# Mutating a nanobody against a repressor protein

The nanobody covers a surface of its target, a repressor, made mostly of loops, including the N-terminal stretch, with a few residues from helices.

Target sequence: MSAILTPTKGESLLLHRRRKNLNQIEAAKEYDVHVDKYRDWEADRRLDDQPRRHLGELKPHEVCFLLRRRAGKTQREVAAALGCTRLWVIQMEDGKAPVERLREYWNI

Starting nanobody: EVQLVESGGGLVQPGGSLRLSCAASGFTASNAYMSWVRQAPGKGLEWIGTIDFELSPDYNPSLKSLVTISRDNSKNTLYLQMNSLRAEDTATYYCAAQEMKKDKDKFTAKDYWGQGTTVTVSS

This is the structural model for those sequences.
Amino acid sequence: MSAILTPTKGESLLLHRRRKNLNQIEAAKEYDVHVDKYRDWEADRRLDDQPRRHLGELKPHEVCFLLRRRAGKTQREVAAALGCTRLWVIQMEDGKAPVERLREYWNI
Amino acid sequence: EVQLVESGGGLVQPGGSLRLSCAASGFTASNAYMSWVRQAPGKGLEWIGTIDFELSPDYNPSLKSLVTISRDNSKNTLYLQMNSLRAEDTATYYCAAQEMKKDKDKFTAKDYWGQGTTVTVSS
């Protein structure tokens, strides 16, 4: 139930941006910073002045997305392990397809 | 080795106040983001707030007026002060830490959780 994944500041920015369906250039404008700085923030390459977004409860597809990124695996690698297309993994991580196979893969 | 131990929970009347503590060992709390999170019975986890390296707390906007997070680095201890408690504040309260470690060109997180302390707000 609550295998808790606490987003980093960068992960909170990334998920916030995905919830708003923004690209990184658009998201950088929300913070009035150059997109290169925003990209460093989002990737946790830069911790100084890094903002945090409050996300509330993470959705299952968001947890799966973060777990893959933390494991250092590509969507292609996960698709191969599941025996499905890369597009299907993308859609599951975007919350556009049922996530049960991904949840089972990550044991959540 | 790494250990987070919450304390200070218990039964409190509505309108009351309570201060929770989280004693950290096995890492230096000032090198971590420290958070309070709660879970009401039958509900999901609710983030309360996080305090960063420079002791600047960041709060869930819906709870900001009711809570204060602080850290005493000399005691390696995180605190949660709660005021004007209501029945809906009944929950298990968890202390969490996120240690950011340099890994080549970026920082990666290592997460730790305490076992929680239970707060019951009841007449």

Every structure and binding outcome here is computed, and nothing is measured. Numbering runs sequentially along each chain, not by an antibody scheme.

The starting nanobody is the first lead. Its third binding loop, CDR3, meets target T6, T8, D44, R45, L47 and R70. CDR1 reaches target K9, and the framework rests against target I4 and H54.

## 1. Position 106

In terms of predicted binding, K to G at position 106 is a large step backward from the current lead. In CDR3, K106 lies against target R45. Glycine removes that side chain and makes the backbone more flexible, and either change could explain why no reliable complex emerges.

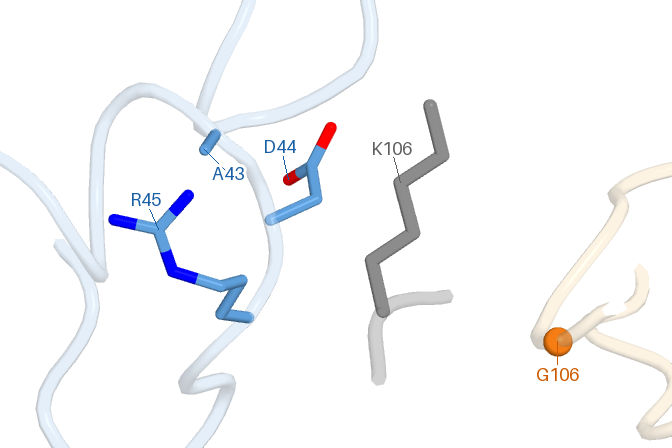
K to G at 106, overlaid on the lead's pose near target A43, D44 and R45, with the old side chain gray, the new orange and the target blue. Throughout, dashed lines are the polar contacts of just the one model drawn; the description keeps to bonds found in a majority of the models.

## 2. Positions 52 and 58

D to N at position 52 with D to A at position 58 appears to impair predicted binding severely. These CDR2 aspartates only graze target K9 and R52, respectively. Losing negative charge near basic residues may matter, but the variant's placement is too uncertain to tell.

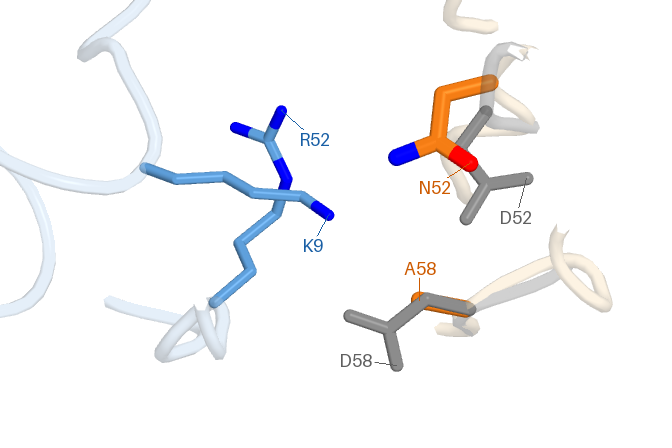
D to N at 52 and D to A at 58, overlaid near target K9 and R52.

## 3. Positions 33 and 52

Modeling suggests that Y to W at position 33 with D to Q at position 52 greatly loosens binding. A larger ring replaces the CDR1 tyrosine resting on target K9, and a nearby negative charge disappears. No dependable pose results, and either mutation could be responsible.

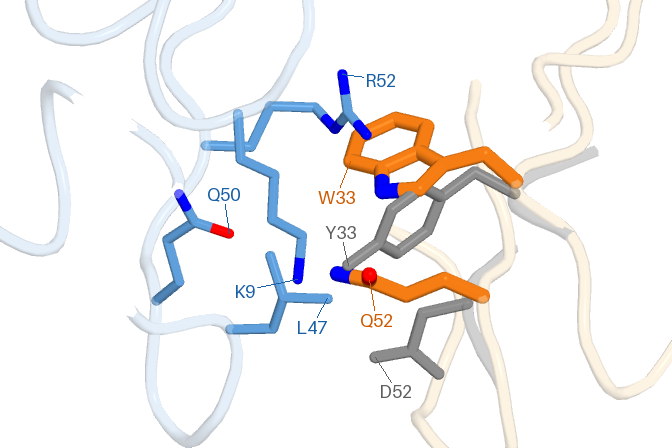
Y to W at 33 and D to Q at 52, overlaid near target K9, L47, Q50 and R52.

## 4. Positions 33 and 50

The design with Y to G at position 33 and T to Y at position 50 is expected to bind far less tightly than the current lead. It strips the ring from target K9 and adds bulk where CDR2 skims target R52. The model cannot place it reliably.

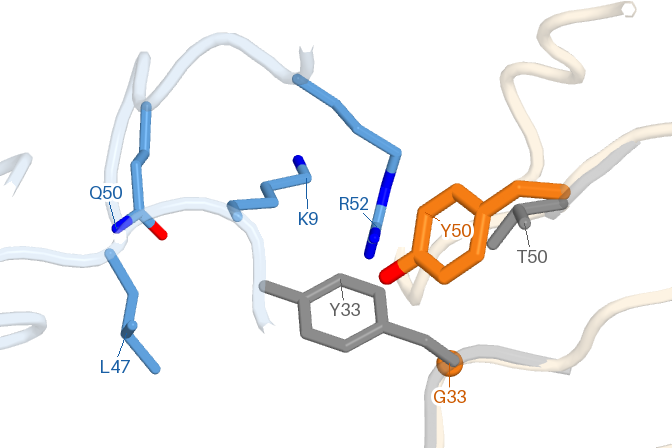
Y to G at 33 and T to Y at 50, overlaid near target K9 and R52.

## 5. Positions 33 and 107

For predicted binding, Y to F at position 33 with F to I at position 107 is a major setback. In the lead, CDR3's F107 leans on target L47 and forms a backbone-to-backbone hydrogen bond with target D44. Branched isoleucine may disturb this arrangement, or the tyrosine hydroxyl may be missed. The pose is unresolved.

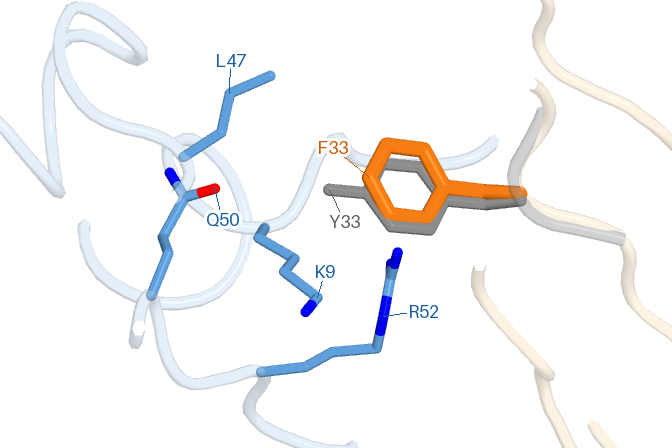
Y to F at 33, overlaid near target K9, L47, Q50 and R52.

## 6. Positions 33 and 107

Y to H at position 33 with F to D at position 107 appears to weaken computed binding sharply, leaving no trustworthy pose. Aspartate plausibly suits neither the target's hydrophobic L47 nor its acidic D44, though the smaller ring beside target K9 may also contribute.

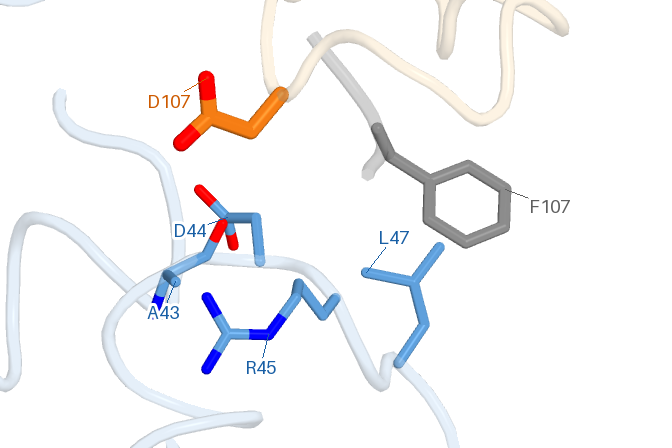
F to D at 107, overlaid near target D44, R45 and L47.

## 7. Positions 33 and 106

The model suggests that Y to G at position 33 with K to Q at position 106 loosens binding drastically. Side chains resting on target K9 and R45 change together, and without a credible complex their effects cannot be traced. The starting nanobody remains the current lead.

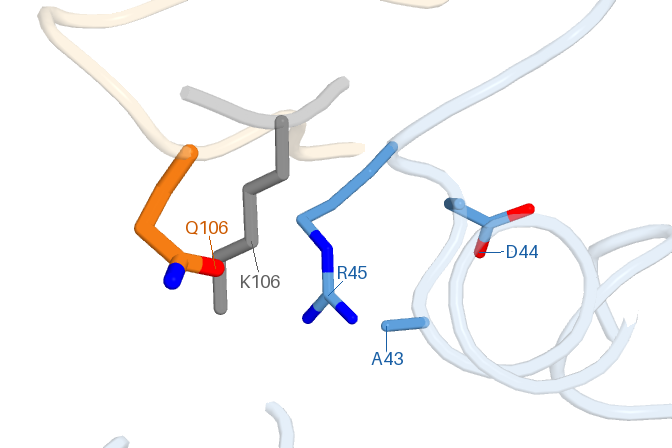
K to Q at 106, overlaid near target A43, D44 and R45.

## 8. Positions 32 and 109

The design with A to D at position 32 and A to P at position 109 is predicted to bind far more tightly, and becomes the current lead. In CDR3, A109 only brushes target T8 and R70, whereas proline settles against T8 and may stiffen the loop. CDR1's position 32 makes no lasting contact before or after, but its contribution cannot be excluded.

The pose also shifts. Binder Y33 gains packing on target T8 and R52, and binder V37 on target I4. Binder W47 and Q98 lose their packing on target H54 and T8, respectively.

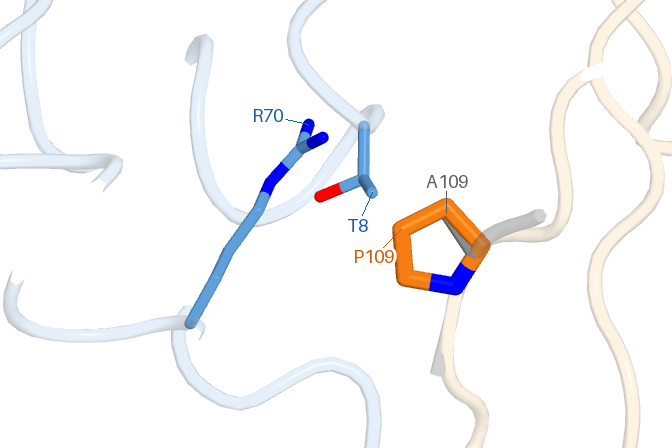
A to P at 109, beside target T8 and R70.

## 9. Positions 50 and 58

In computed binding, T to W at position 50 with D to T at position 58 is a step backward. The current lead's D58 lies against target H54 and hydrogen-bonds to the backbone of target L55 and G56, and threonine keeps none of this. In a shifted pose, binder W50 meets target R52, and binder N60 and P61 reach H54. That apparently fails to offset the losses, which include packing by binder Y33 and V37.

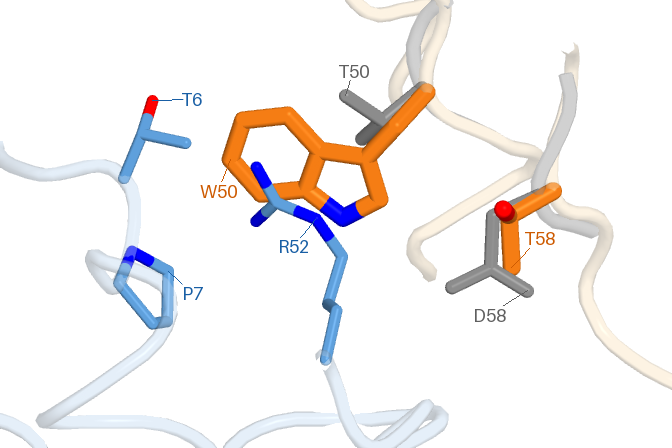
T to W at 50 and D to T at 58 near target T6, P7 and R52, with the lead overlaid on the new pose.

## 10. Positions 58 and 111

D to G at both positions 58 and 111 appears to damage predicted binding badly, and the pose becomes uncertain. CDR3's D111, initially salt-bridged to target R70, hardly reaches it in the current lead. Losing D58's contacts with target H54 through G56 seems the likelier cause, although neither mutation is isolated.

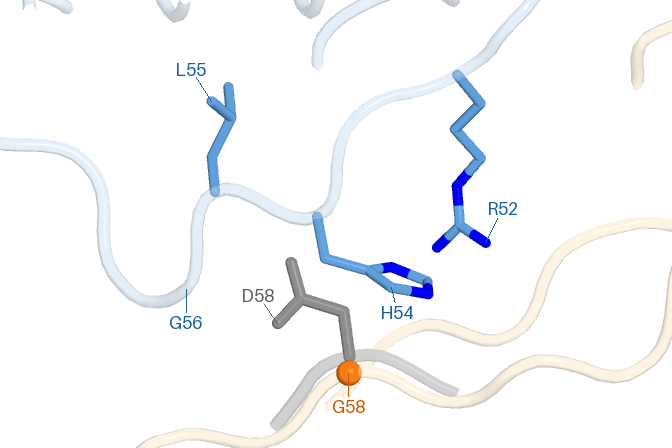
D to G at 58, overlaid near target R52, H54, L55 and G56.

## 11. Positions 31 and 33

The modeled complex suggests that N to V at position 31 with Y to S at position 33 tightens binding, and both CDR1 mutations carry forward. Valine gives up asparagine's contact with target L47. Serine sheds tyrosine's packing on target T6, T8, K9 and R52 but still hydrogen-bonds to R52. Binder S56 loses its backbone bond to that arginine. New salt bridges, from binder D32 to target R52 and binder E54 to target K9, may outweigh these losses.

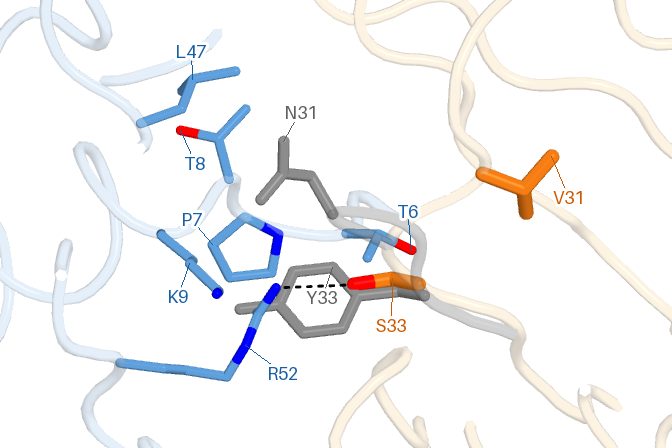
N to V at 31 and Y to S at 33, near target T8, K9, L47 and R52.

## 12. Position 100

Taken alone, M to T at position 100 is expected to make binding much weaker. CDR3's M100 rests against target T8 and D44. Short, branched threonine probably cannot fill the same space, and no convincing pose is found.

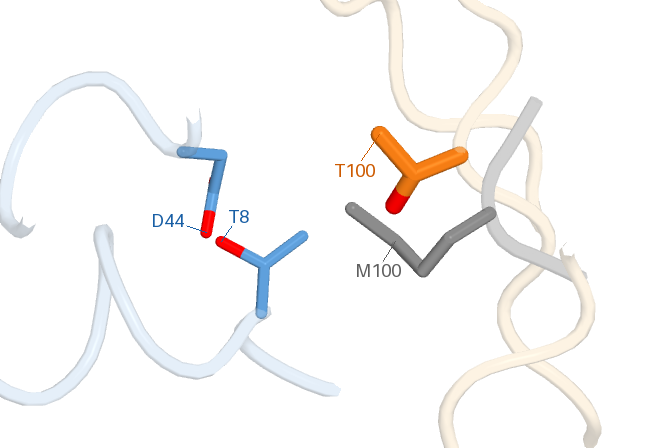
M to T at 100, near target T8 and D44.

## 13. Position 33

In terms of predicted binding, S to Q at position 33 is an improvement, and it joins the current lead. Glutamine keeps the hydrogen bond to target R52 and adds one to the backbone of target P7, plausibly through its longer reach. Binder D32 switches its salt bridge from target R52 to K9, while the backbones of binder T50 and S56 now bond to R52.

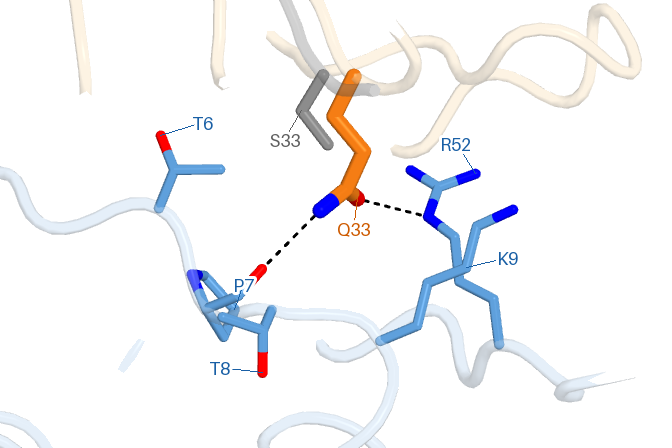
S to Q at 33, near target P7, K9 and R52.

## 14. Positions 50 and 58

T to S at position 50 with D to S at position 58 appears to impair modeled binding greatly. Binder S50 loses the bond to target R52, and S58 still touches target H54 but releases the L55 and G56 backbone. Binder Q33 also loses its hydrogen bonds. Gains elsewhere, including a salt bridge from binder D111 to target R70, seem too little to replace this network.

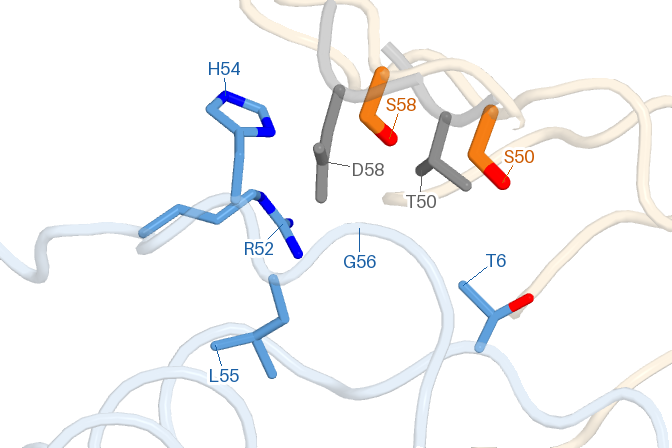
T to S at 50 and D to S at 58, near target R52, H54, L55 and G56.

## 15. Position 58

The modeled complex suggests that D to Y at position 58 loosens binding. Tyrosine lies against target H54 and G56 and keeps the bond to G56's backbone, but not to L55's. Hydrogen bonds from binder T50 to target R52 and binder S56 to target H54 also vanish. A compact carboxylate seems to fit this loop better than a ring.

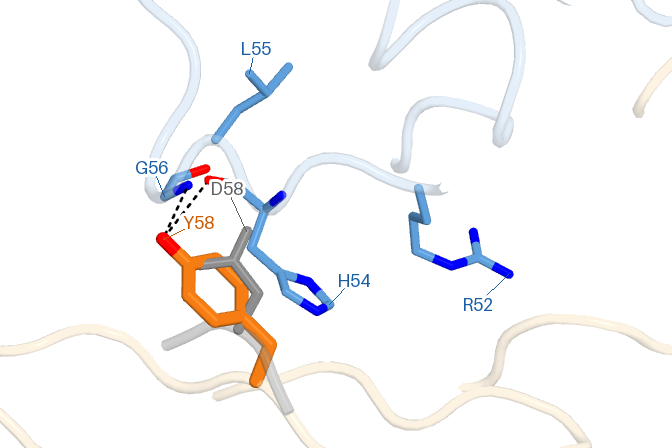
D to Y at 58, near target R52, H54, L55 and G56.

## 16. Positions 33 and 100

The design with Q to H at position 33 and M to I at position 100 is predicted to bind far less tightly, with no reliable pose. Histidine may miss glutamine's bonds to target P7 and R52. Isoleucine, branched like threonine, may fit poorly against target T8 and D44. Either could account for the drop.

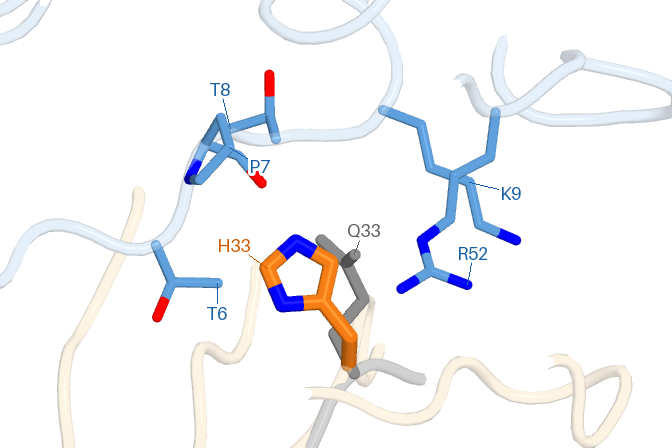
Q to H at 33, overlaid near target P7, K9 and R52.

## What this target wants from a binder

The best design is number 13, predicted to bind far better than the start. It carries V31, D32, Q33 and P109.

Final sequence: EVQLVESGGGLVQPGGSLRLSCAASGFTASVDQMSWVRQAPGKGLEWIGTIDFELSPDYNPSLKSLVTISRDNSKNTLYLQMNSLRAEDTATYYCAAQEMKKDKDKFTPKDYWGQGTTVTVSS

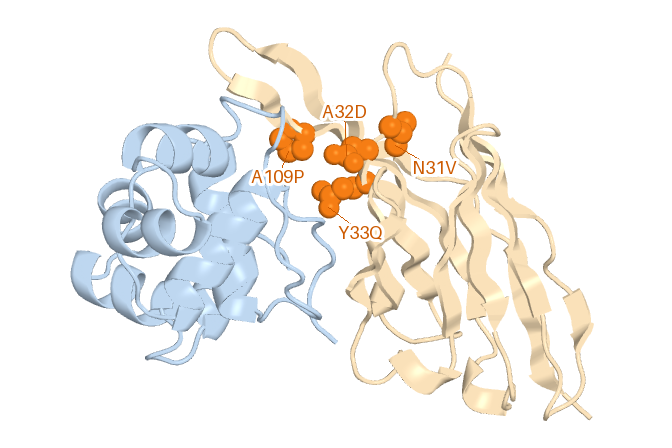
The final complex, with the target pale blue, the binder pale orange and side chains that differ from the start as orange spheres.

The predictions favor a polar, acidic face toward target K9 and R52. Binder D32 and E54 pair with the lysine, and D52 with the arginine. At binder position 33, glutamine links R52 to the target backbone and outperforms serine. At position 58, aspartate bonds to the backbone of target L55 and G56, and every design replacing it fares worse.

In CDR3, the models favor long side chains at M100 and K106, against target T8, D44 and R45. Binder P109 on target T8 and aromatic F107 on target L47 also look useful, though neither is tested alone. Hydrophobic framework residues V37, L45 and W113 cover target I4.

The clearest changes to avoid are glycine at 106, threonine at 100 and, less severely, tyrosine at 58, each of which weakens predicted binding by itself.